Q: What surface of the target does the binder cover?

A: The target is a bacterial protein containing a polymerase beta nucleotidyltransferase domain. The binder, a nanobody, lies across acidic strands and the neighboring helices and loops, which offer both aromatic and charged side chains.

Q: Here are the sequences, numbered sequentially along each chain rather than by an antibody scheme.

Target: MENKYINKLKEYILDFLENEEVKVFLFGSRAKGDNAPTSDVDIGLLPHKNGTFDRSKVSLLKEKIEDLNIPYKVEIVTFDETSNDFKKFAMKDIVIWKN

Starting nanobody: DVQLVESGGGLVHPGGSLRLSCAASGRTSDIQLMGWFRQAPGKDREFVAAILLRTGSTYYADSVQGRFTISRDNDKNSVYLQMNSLKPEDTAVYYCAAMRDSDFDSPNPDGYYWGRGTQVTVSS

Predicted starting complex, target first:
Amino acid sequence: MENKYINKLKEYILDFLENEEVKVFLFGSRAKGDNAPTSDVDIGLLPHKNGTFDRSKVSLLKEKIEDLNIPYKVEIVTFDETSNDFKKFAMKDIVIWKN
Amino acid sequence: DVQLVESGGGLVHPGGSLRLSCAASGRTSDIQLMGWFRQAPGKDREFVAAILLRTGSTYYADSVQGRFTISRDNDKNSVYLQMNSLKPEDTAVYYCAAMRDSDFDSPNPDGYYWGRGTQVTVSS
Repeated sequence: MENKYINKLKEYILDFLENEEVKVFLFGSRAKGDNAPTSDVDIGLLPHKNGTFDRSKVSLLKEKIEDLNIPYKVEIVTFDETSNDFKKFAMKDIVIWKN
Repeated sequence: DVQLVESGGGLVHPGGSLRLSCAASGRTSDIQLMGWFRQAPGKDREFVAAILLRTGSTYYADSVQGRFTISRDNDKNSVYLQMNSLKPEDTAVYYCAAMRDSDFDSPNPDGYYWGRGTQVTVSS
């Protein structure tokens, strides 16, 4: 059920993070399927346990996404290995983009 | 670092309403999420609601969905929790919480910042 802008965003993020050991997933209303067509996009990043992930790439990725002219606000949330109540709730209903 | 100040708690009758406020001050530019948690006596602290500050996306615990509304005022670095149709089981200390963007150049080891809490009592 993804539109062309969501597909463009997905392809860019996956290419940008291709060599990083990080799980990438959609969460929020778009992952649950109860979103409006114009809903903003919430993207989660979860570095692999014991993997390497260059956190400075997240800031650069956010900058590059602004240049894509996606007509929705995009939030990129980096989760850590430490559990917290928001992470547990947010990850209840996700669409995995990259493992 | 980040200071969170809650207000708006009090005593109300079942079916009543309250509006909680939380103002953030200090290093607020790197806050990604603000939200509310609550803790009733003898129970674990539980998630109530959260809002992502960039997108405005909101999240609610099932027990409050449809009755509580979280909102934000980014100009005032504040979030609000409108609590309608209050029930005795909503009685708790409500804590404001903030989570930093984990990709900051100046790493901060804190996962969450917490306010001091505000008491909400729903009772006849």

How should I read the results?

A: All structures and binding effects here are computed, not measured. Each trial makes swaps in the binder and is compared with the current lead, initially the starting nanobody.

Q: In CDR1, binder Q32 hydrogen-bonds to target E75 and the I76 backbone. In CDR2, R54 forms a salt bridge with target E66. Is Q32→I + R54→N harmful or helpful?

A: Harmful, the prediction says, and no reliable pose emerges. Isoleucine's side chain cannot hydrogen-bond and asparagine has no charge, so either loss could be responsible.

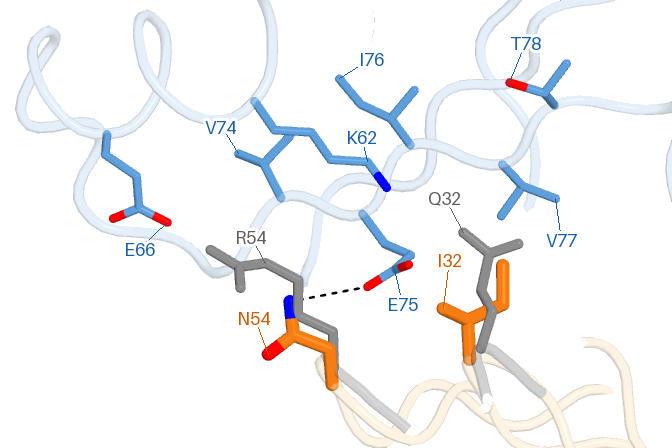
Q32→I + R54→N near target E66, E75 and I76, with old side chains gray, new ones orange and target residues blue. Throughout, dashed lines are the polar contacts of just the one model drawn; the text follows the consensus of the predictions, so the two can differ.

Q: Binder L33 rests on target F86, while T55 hydrogen-bonds to target D42 and nestles against D40 and K73 through E75. Following L33→E + T55→I, how does binding compare?

A: It is predicted to be far worse, with the docking uncertain. Glutamate probably suits the aromatic neighbor poorly, and isoleucine brings a greasy group into polar surroundings.

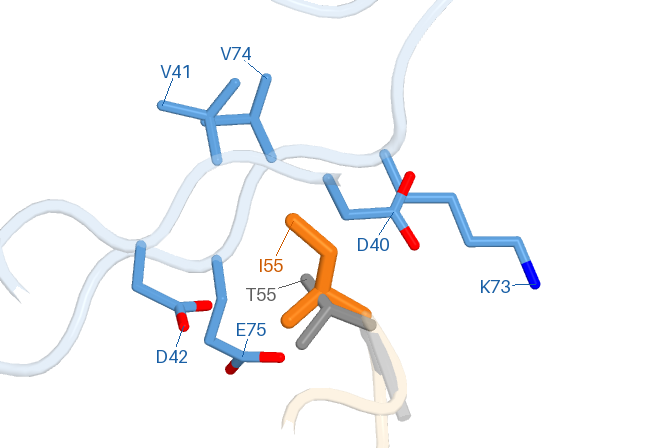
T55→I, overlaid on the earlier pose, near target D40, D42 and E75.

Q: In CDR2, L53 only grazes target E75, whereas Y59 lies against target F27, G28 and F86 and hydrogen-bonds to D42. Is binding lower or higher after L53→Y + Y59→N?

A: Much lower in the model, which settles on no clear arrangement. Losing the well-connected ring at 59 seems the likelier cause, though added bulk at 53 may contribute.

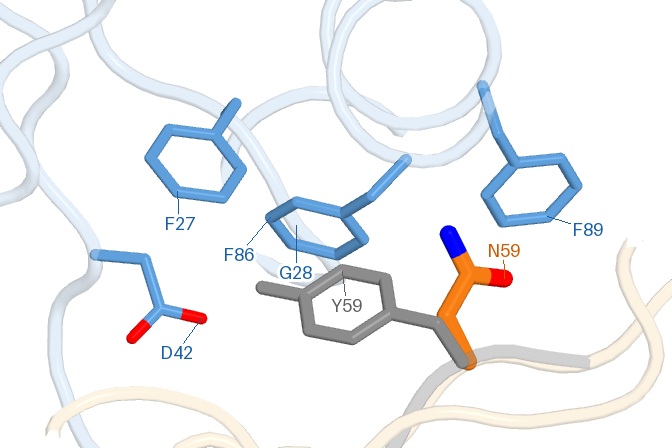
Y59→N, overlaid on the earlier pose, near target F27, D42 and F86.

Q: Binder A50 touches target F86, and R54 reaches target E66 and the V74 backbone. Might A50→L + R54→Q bind more poorly?

A: Yes, poorer binding is expected, without a dependable pose. Leucine may crowd the ring, and glutamine cannot keep the salt bridge.

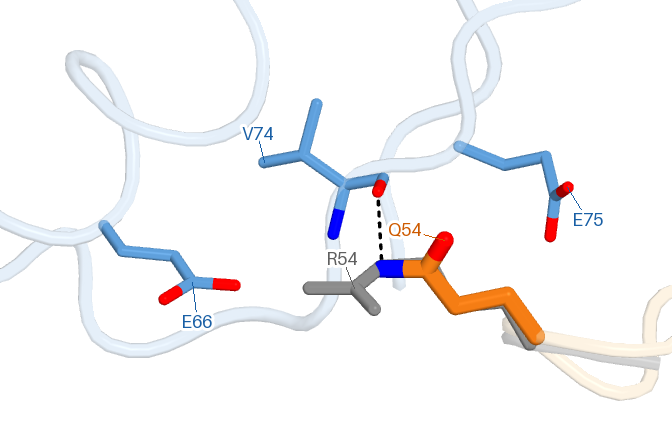
R54→Q near target E66, V74 and E75.

Q: Q32→L + R54→Y revisits the binder residues holding target E66 and the stretch from V74 to V77. Is this a weaker or stronger partner?

A: Weaker, by prediction, and its placement is unresolved. Larger nonpolar surfaces apparently cannot replace the amide and the charge, though their separate roles remain unknown.

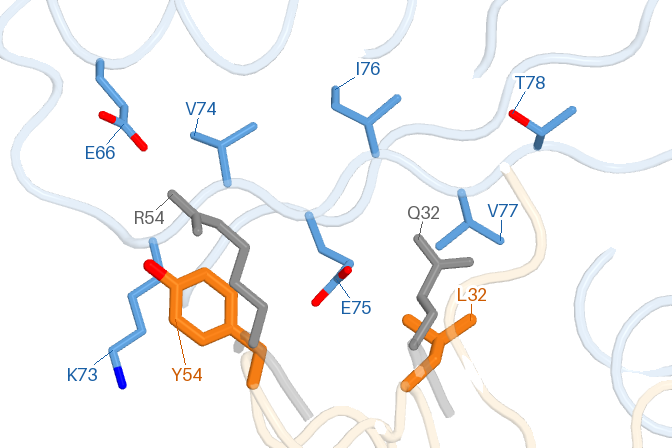
Q32→L + R54→Y near target E66, E75 and V77.

Q: Y59 covers target F27 and F86, while S102 in CDR3 hydrogen-bonds to target R55 and the T78 backbone. Is Y59→K + S102→D harmful or helpful?

A: Very harmful, as computed, with no trustworthy pose. Lysine lacks tyrosine's flat face, and aspartate's side chain cannot donate a hydrogen bond as serine's does.

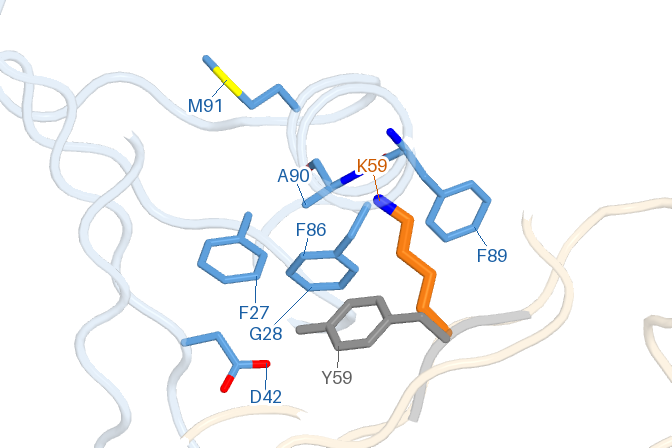
Y59→K, overlaid on the earlier pose, near target F27, D42 and F86.

Q: L33 contacts target F86, and S57 in CDR2 hydrogen-bonds to target D42. How does L33→R + S57→A compare with the current lead?

A: Predicted binding is far worse, and the fit is undetermined. Arginine may be hard to bury beside the phenylalanine, while alanine offers the aspartate no partner.

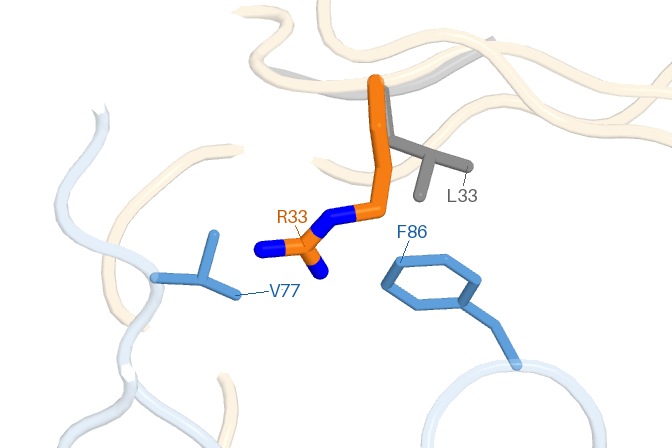
L33→R, overlaid on the earlier pose, near target V77 and F86.

Q: Q32 bonds to target E75 and I76, while N108 in CDR3 has no lasting contact. Is binding lower or higher after Q32→N + N108→D?

A: Lower, the model suggests, without a firm pose. The shorter amide may fall short of the strand, or the extra negative charge may be unwelcome near an acidic surface.

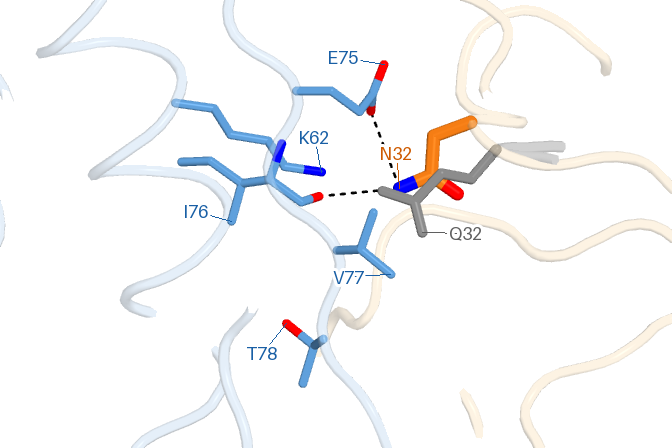
Q32→N near target E75, I76 and V77.

Q: L33→K + S57→N again changes the partners of target F86 and D42. Might it bind more poorly?

A: Yes, much poorer binding is expected, and no convincing complex forms. Every charged replacement at 33 has accompanied a large loss, suggesting a nonpolar site, although each came with another swap.

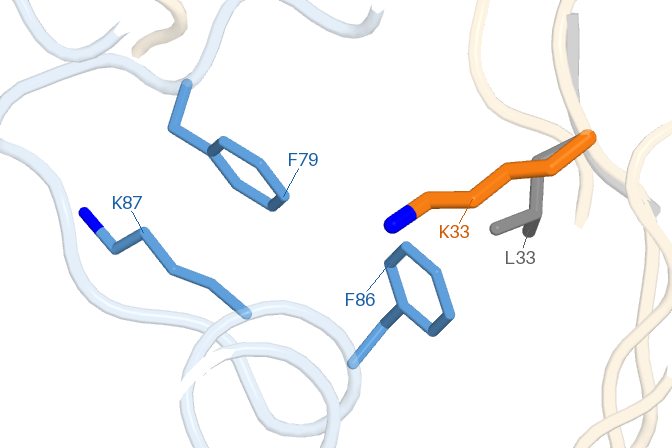
L33→K, overlaid on the earlier pose, near target F79 and F86.

Q: T55 sits among target D40, D42 and E75. In CDR3, D103 touches target V58 and pairs with K62. Is T55→D + D103→T weaker or stronger?

A: Far weaker, as modelled, with its position in doubt. Aspartate at 55 would probably be repelled by those acids, and threonine gives up the salt bridge.

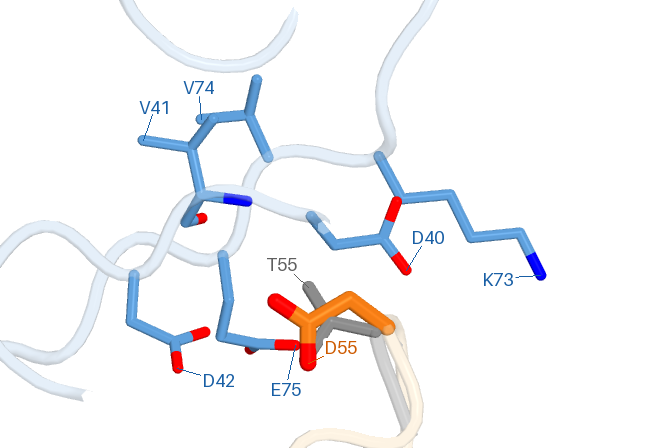
T55→D, overlaid on the earlier pose, near target D40, D42 and E75.

Q: R54 pairs with target E66, and Y59 contacts target F27, D42 and F86. Is R54→P + Y59→R harmful or helpful?

A: Strongly harmful, by prediction, leaving no reliable geometry. Proline may distort CDR2 and cannot donate a backbone hydrogen bond, while arginine may substitute poorly for a ring among phenylalanines.

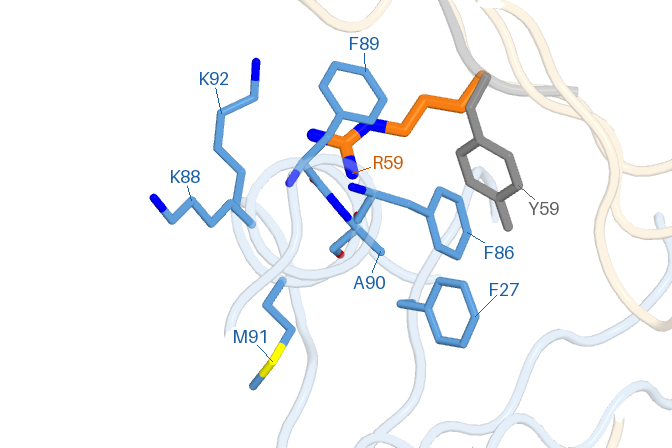
Y59→R, overlaid on the earlier pose, near target F27, F86 and F89.

Q: Binder L52 fits against target F27, D42, E75 and V77, with T55 also beside the acids. How does binding compare following L52→K + T55→R?

A: It is computed to be far worse, with no settled pose, so the starting nanobody remains the current lead. Despite the complementary charges, lysine may spoil nonpolar packing and arginine may be too large for position 55.

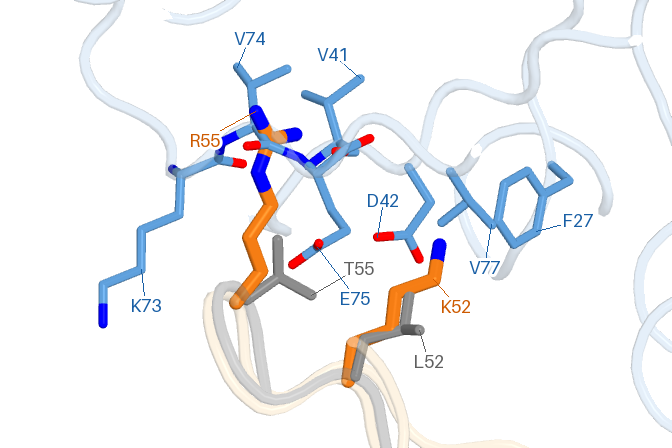
L52→K + T55→R, overlaid on the earlier pose, near target F27, D42, E75 and V77.

Q: In CDR3, D103 contacts target V58 and K62, and Y112 lies against target N84 with a hydrogen bond. Is binding lower or higher after D103→S + Y112→G?

A: Higher, the prediction says, and this becomes the current lead. S103 only brushes the target helix around V58, and G112 makes no persistent contact. Elsewhere, binder R45 gains a salt bridge with target D85, and L33 and A50 reach target F89, while the pairing of R54 with target E66 disappears. Smaller side chains may let the nanobody reseat itself, but neither swap can be credited alone.

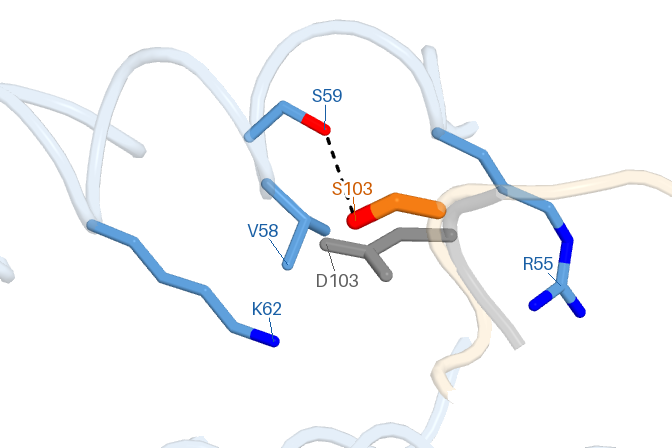
D103→S near target R55, V58, S59 and K62.

Q: In that design, T55 touches target D40 and E75, and S57 hydrogen-bonds to target D42. Might T55→S + S57→R bind more poorly?

A: No, it is expected to bind far better, and both swaps join the current lead. S55 hydrogen-bonds to target E75, and R57 forms salt bridges with target D40 and D42. Binder Q32 trades its bond to target E75 for bonds to T78. Arginine plausibly has room at 57 to reach the acidic cluster, with a small hydroxyl fitting alongside, though the pair is not separated.

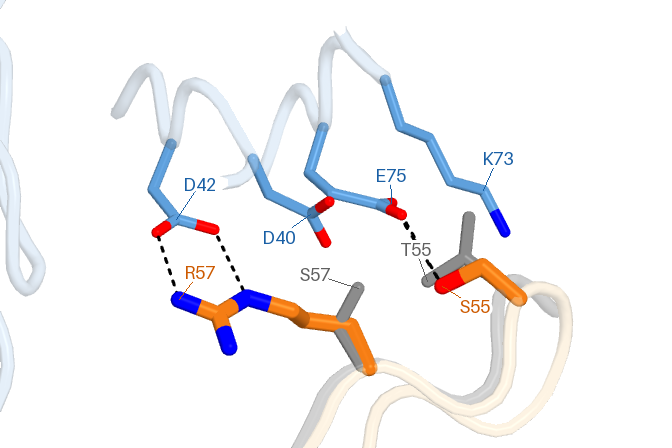
T55→S + S57→R near target D40, D42 and E75, with the old binder overlaid on the new pose.

Q: S102 now hydrogen-bonds to target R55, T78 and F79, while G112 has no stable contact. Is S102→L + G112→Y weaker or stronger?

A: Much weaker, according to the model. L102 leans on target T78 through D80 without serine's hydrogen bonds, and Y112 meets target S83. Binder Q32 and D101 both lose their bonds to target T78, so added bulk at either site may displace CDR3.

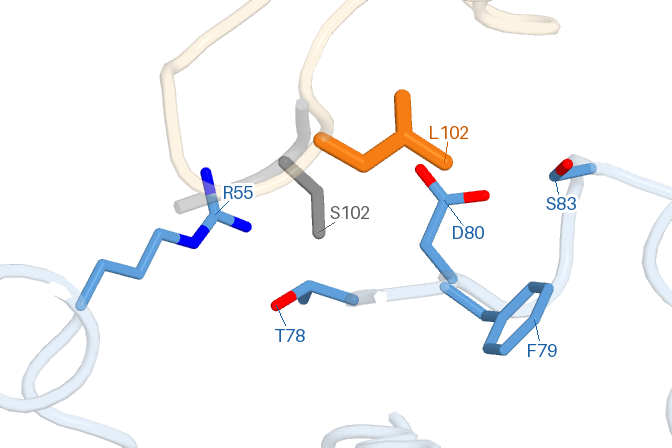
S102→L near target R55, T78, F79 and D80.

Q: R57 pairs with target D40 and D42, and S103 touches target V58. Is R57→S + S103→Y harmful or helpful?

A: Very harmful, in the prediction. S57 keeps just a hydrogen bond to target D42, Y103 contacts target R55 and D80, and the bonds from Q32 and D101 to target T78 vanish. That fits an important role for arginine's salt bridges, though tyrosine may also intrude.

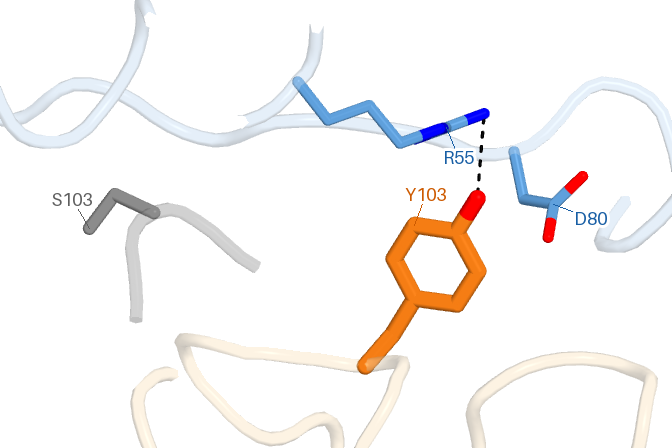
S103→Y near target R55 and D80, with the old binder overlaid on the new pose.

Q: S102 bonds to target R55, T78 and F79, while nearby F104 has no regular target partner. How does S102→L + F104→L compare?

A: Predicted binding is comparable, so the current lead stays. L102 rests on target T78 through D80 and keeps a backbone bond to R55, while L104 stays clear. Binder G111 gains a backbone bond to target T82 as Q32 loosens its hold. Leucine seems tolerable at 102, pointing to Y112 in the earlier loss, unless L104 compensates.

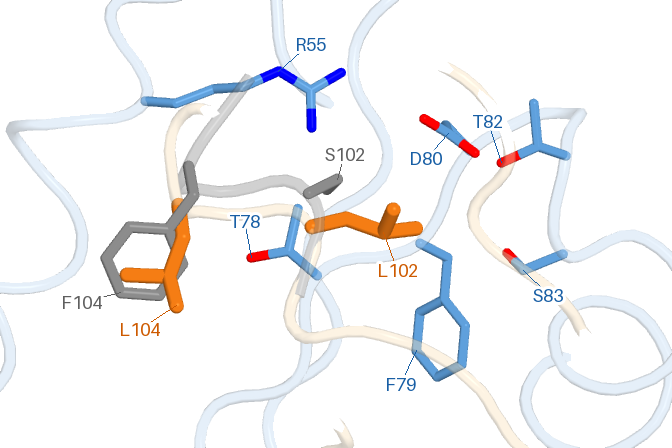
S102→L + F104→L near target R55, T78, D80 and T82.

Q: N108 now hydrogen-bonds to target D80, and G112 makes no steady contact. Is binding lower or higher after N108→D + G112→Y?

A: Far lower, as computed, with no credible pose. D108 would face a like charge, and tyrosine at 112 again accompanies a large loss, perhaps through crowding.

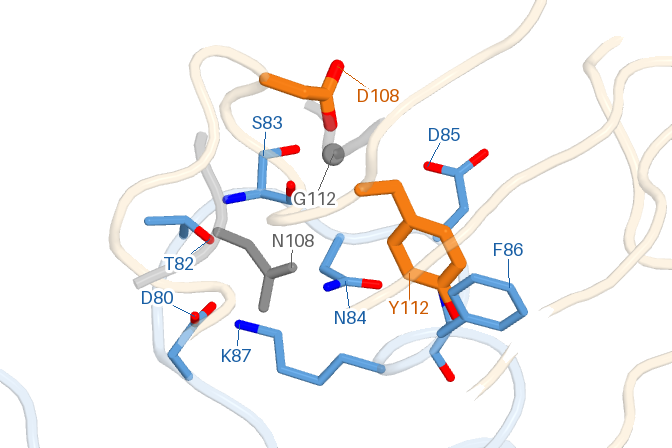
N108→D + G112→Y, overlaid on the earlier pose, near target D80, S83 and N84.

Q: In CDR3, D101 hydrogen-bonds to target T78, and G111 has no lasting contact. Might D101→N + G111→Q bind more poorly?

A: Yes, far poorer binding is expected. N101 merely skims target R55, and Q111 skims target T82. Binder Q32 loses bonds to target I76 and T78, and S102 loses its backbone bond to target R55. The carboxylate may organize this network, or the loop may need glycine's flexibility.

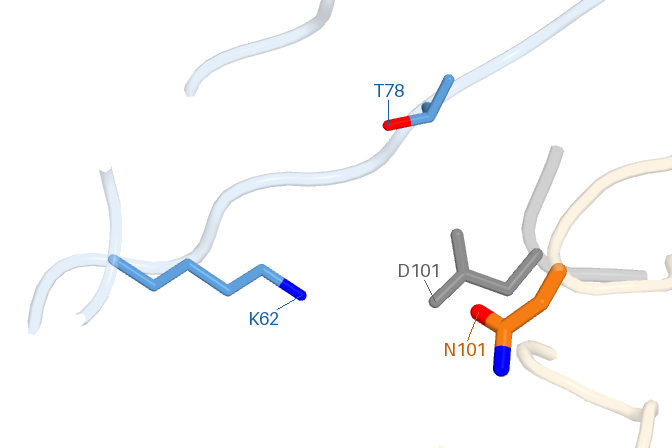
D101→N near target K62 and T78.

Q: Which design is best overall?

A: The one carrying T55→S + S57→R + D103→S + Y112→G. It is predicted to bind far better than the start, with a confidently modelled interface.

Its sequence: DVQLVESGGGLVHPGGSLRLSCAASGRTSDIQLMGWFRQAPGKDREFVAAILLRSGRTYYADSVQGRFTISRDNDKNSVYLQMNSLKPEDTAVYYCAAMRDSSFDSPNPDGGYWGRGTQVTVSS

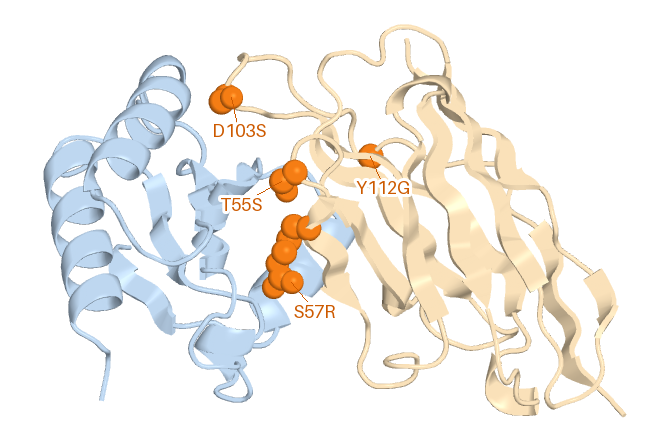
The whole final complex, with the target pale blue, the binder pale orange and side chains that differ from the start as orange spheres.

Q: What does this target want from a binder?

A: The predictions favor arginine at binder position 57 facing target D40 and D42, with a small hydroxyl at 55 for target E75. They favor nonpolar or aromatic cover for target F27, V77, F79, F86 and F89, supplied by binder L33, F37, F47, L52, Y59 and M99. Binder Q32, D101 and S102 provide hydrogen bonds around target T78, and N108 bonds to target D80. Binder R45, D62 and D105 add salt bridges to target D85, K32 and R55, respectively.

Small residues are favored at 103 and 112. The predictions discourage charge at 33 or 52, losing the ring at 59, bulk at 55 or 112, and acids at 55 or 108. Because every swap came in a pair, these preferences for single positions remain inferences.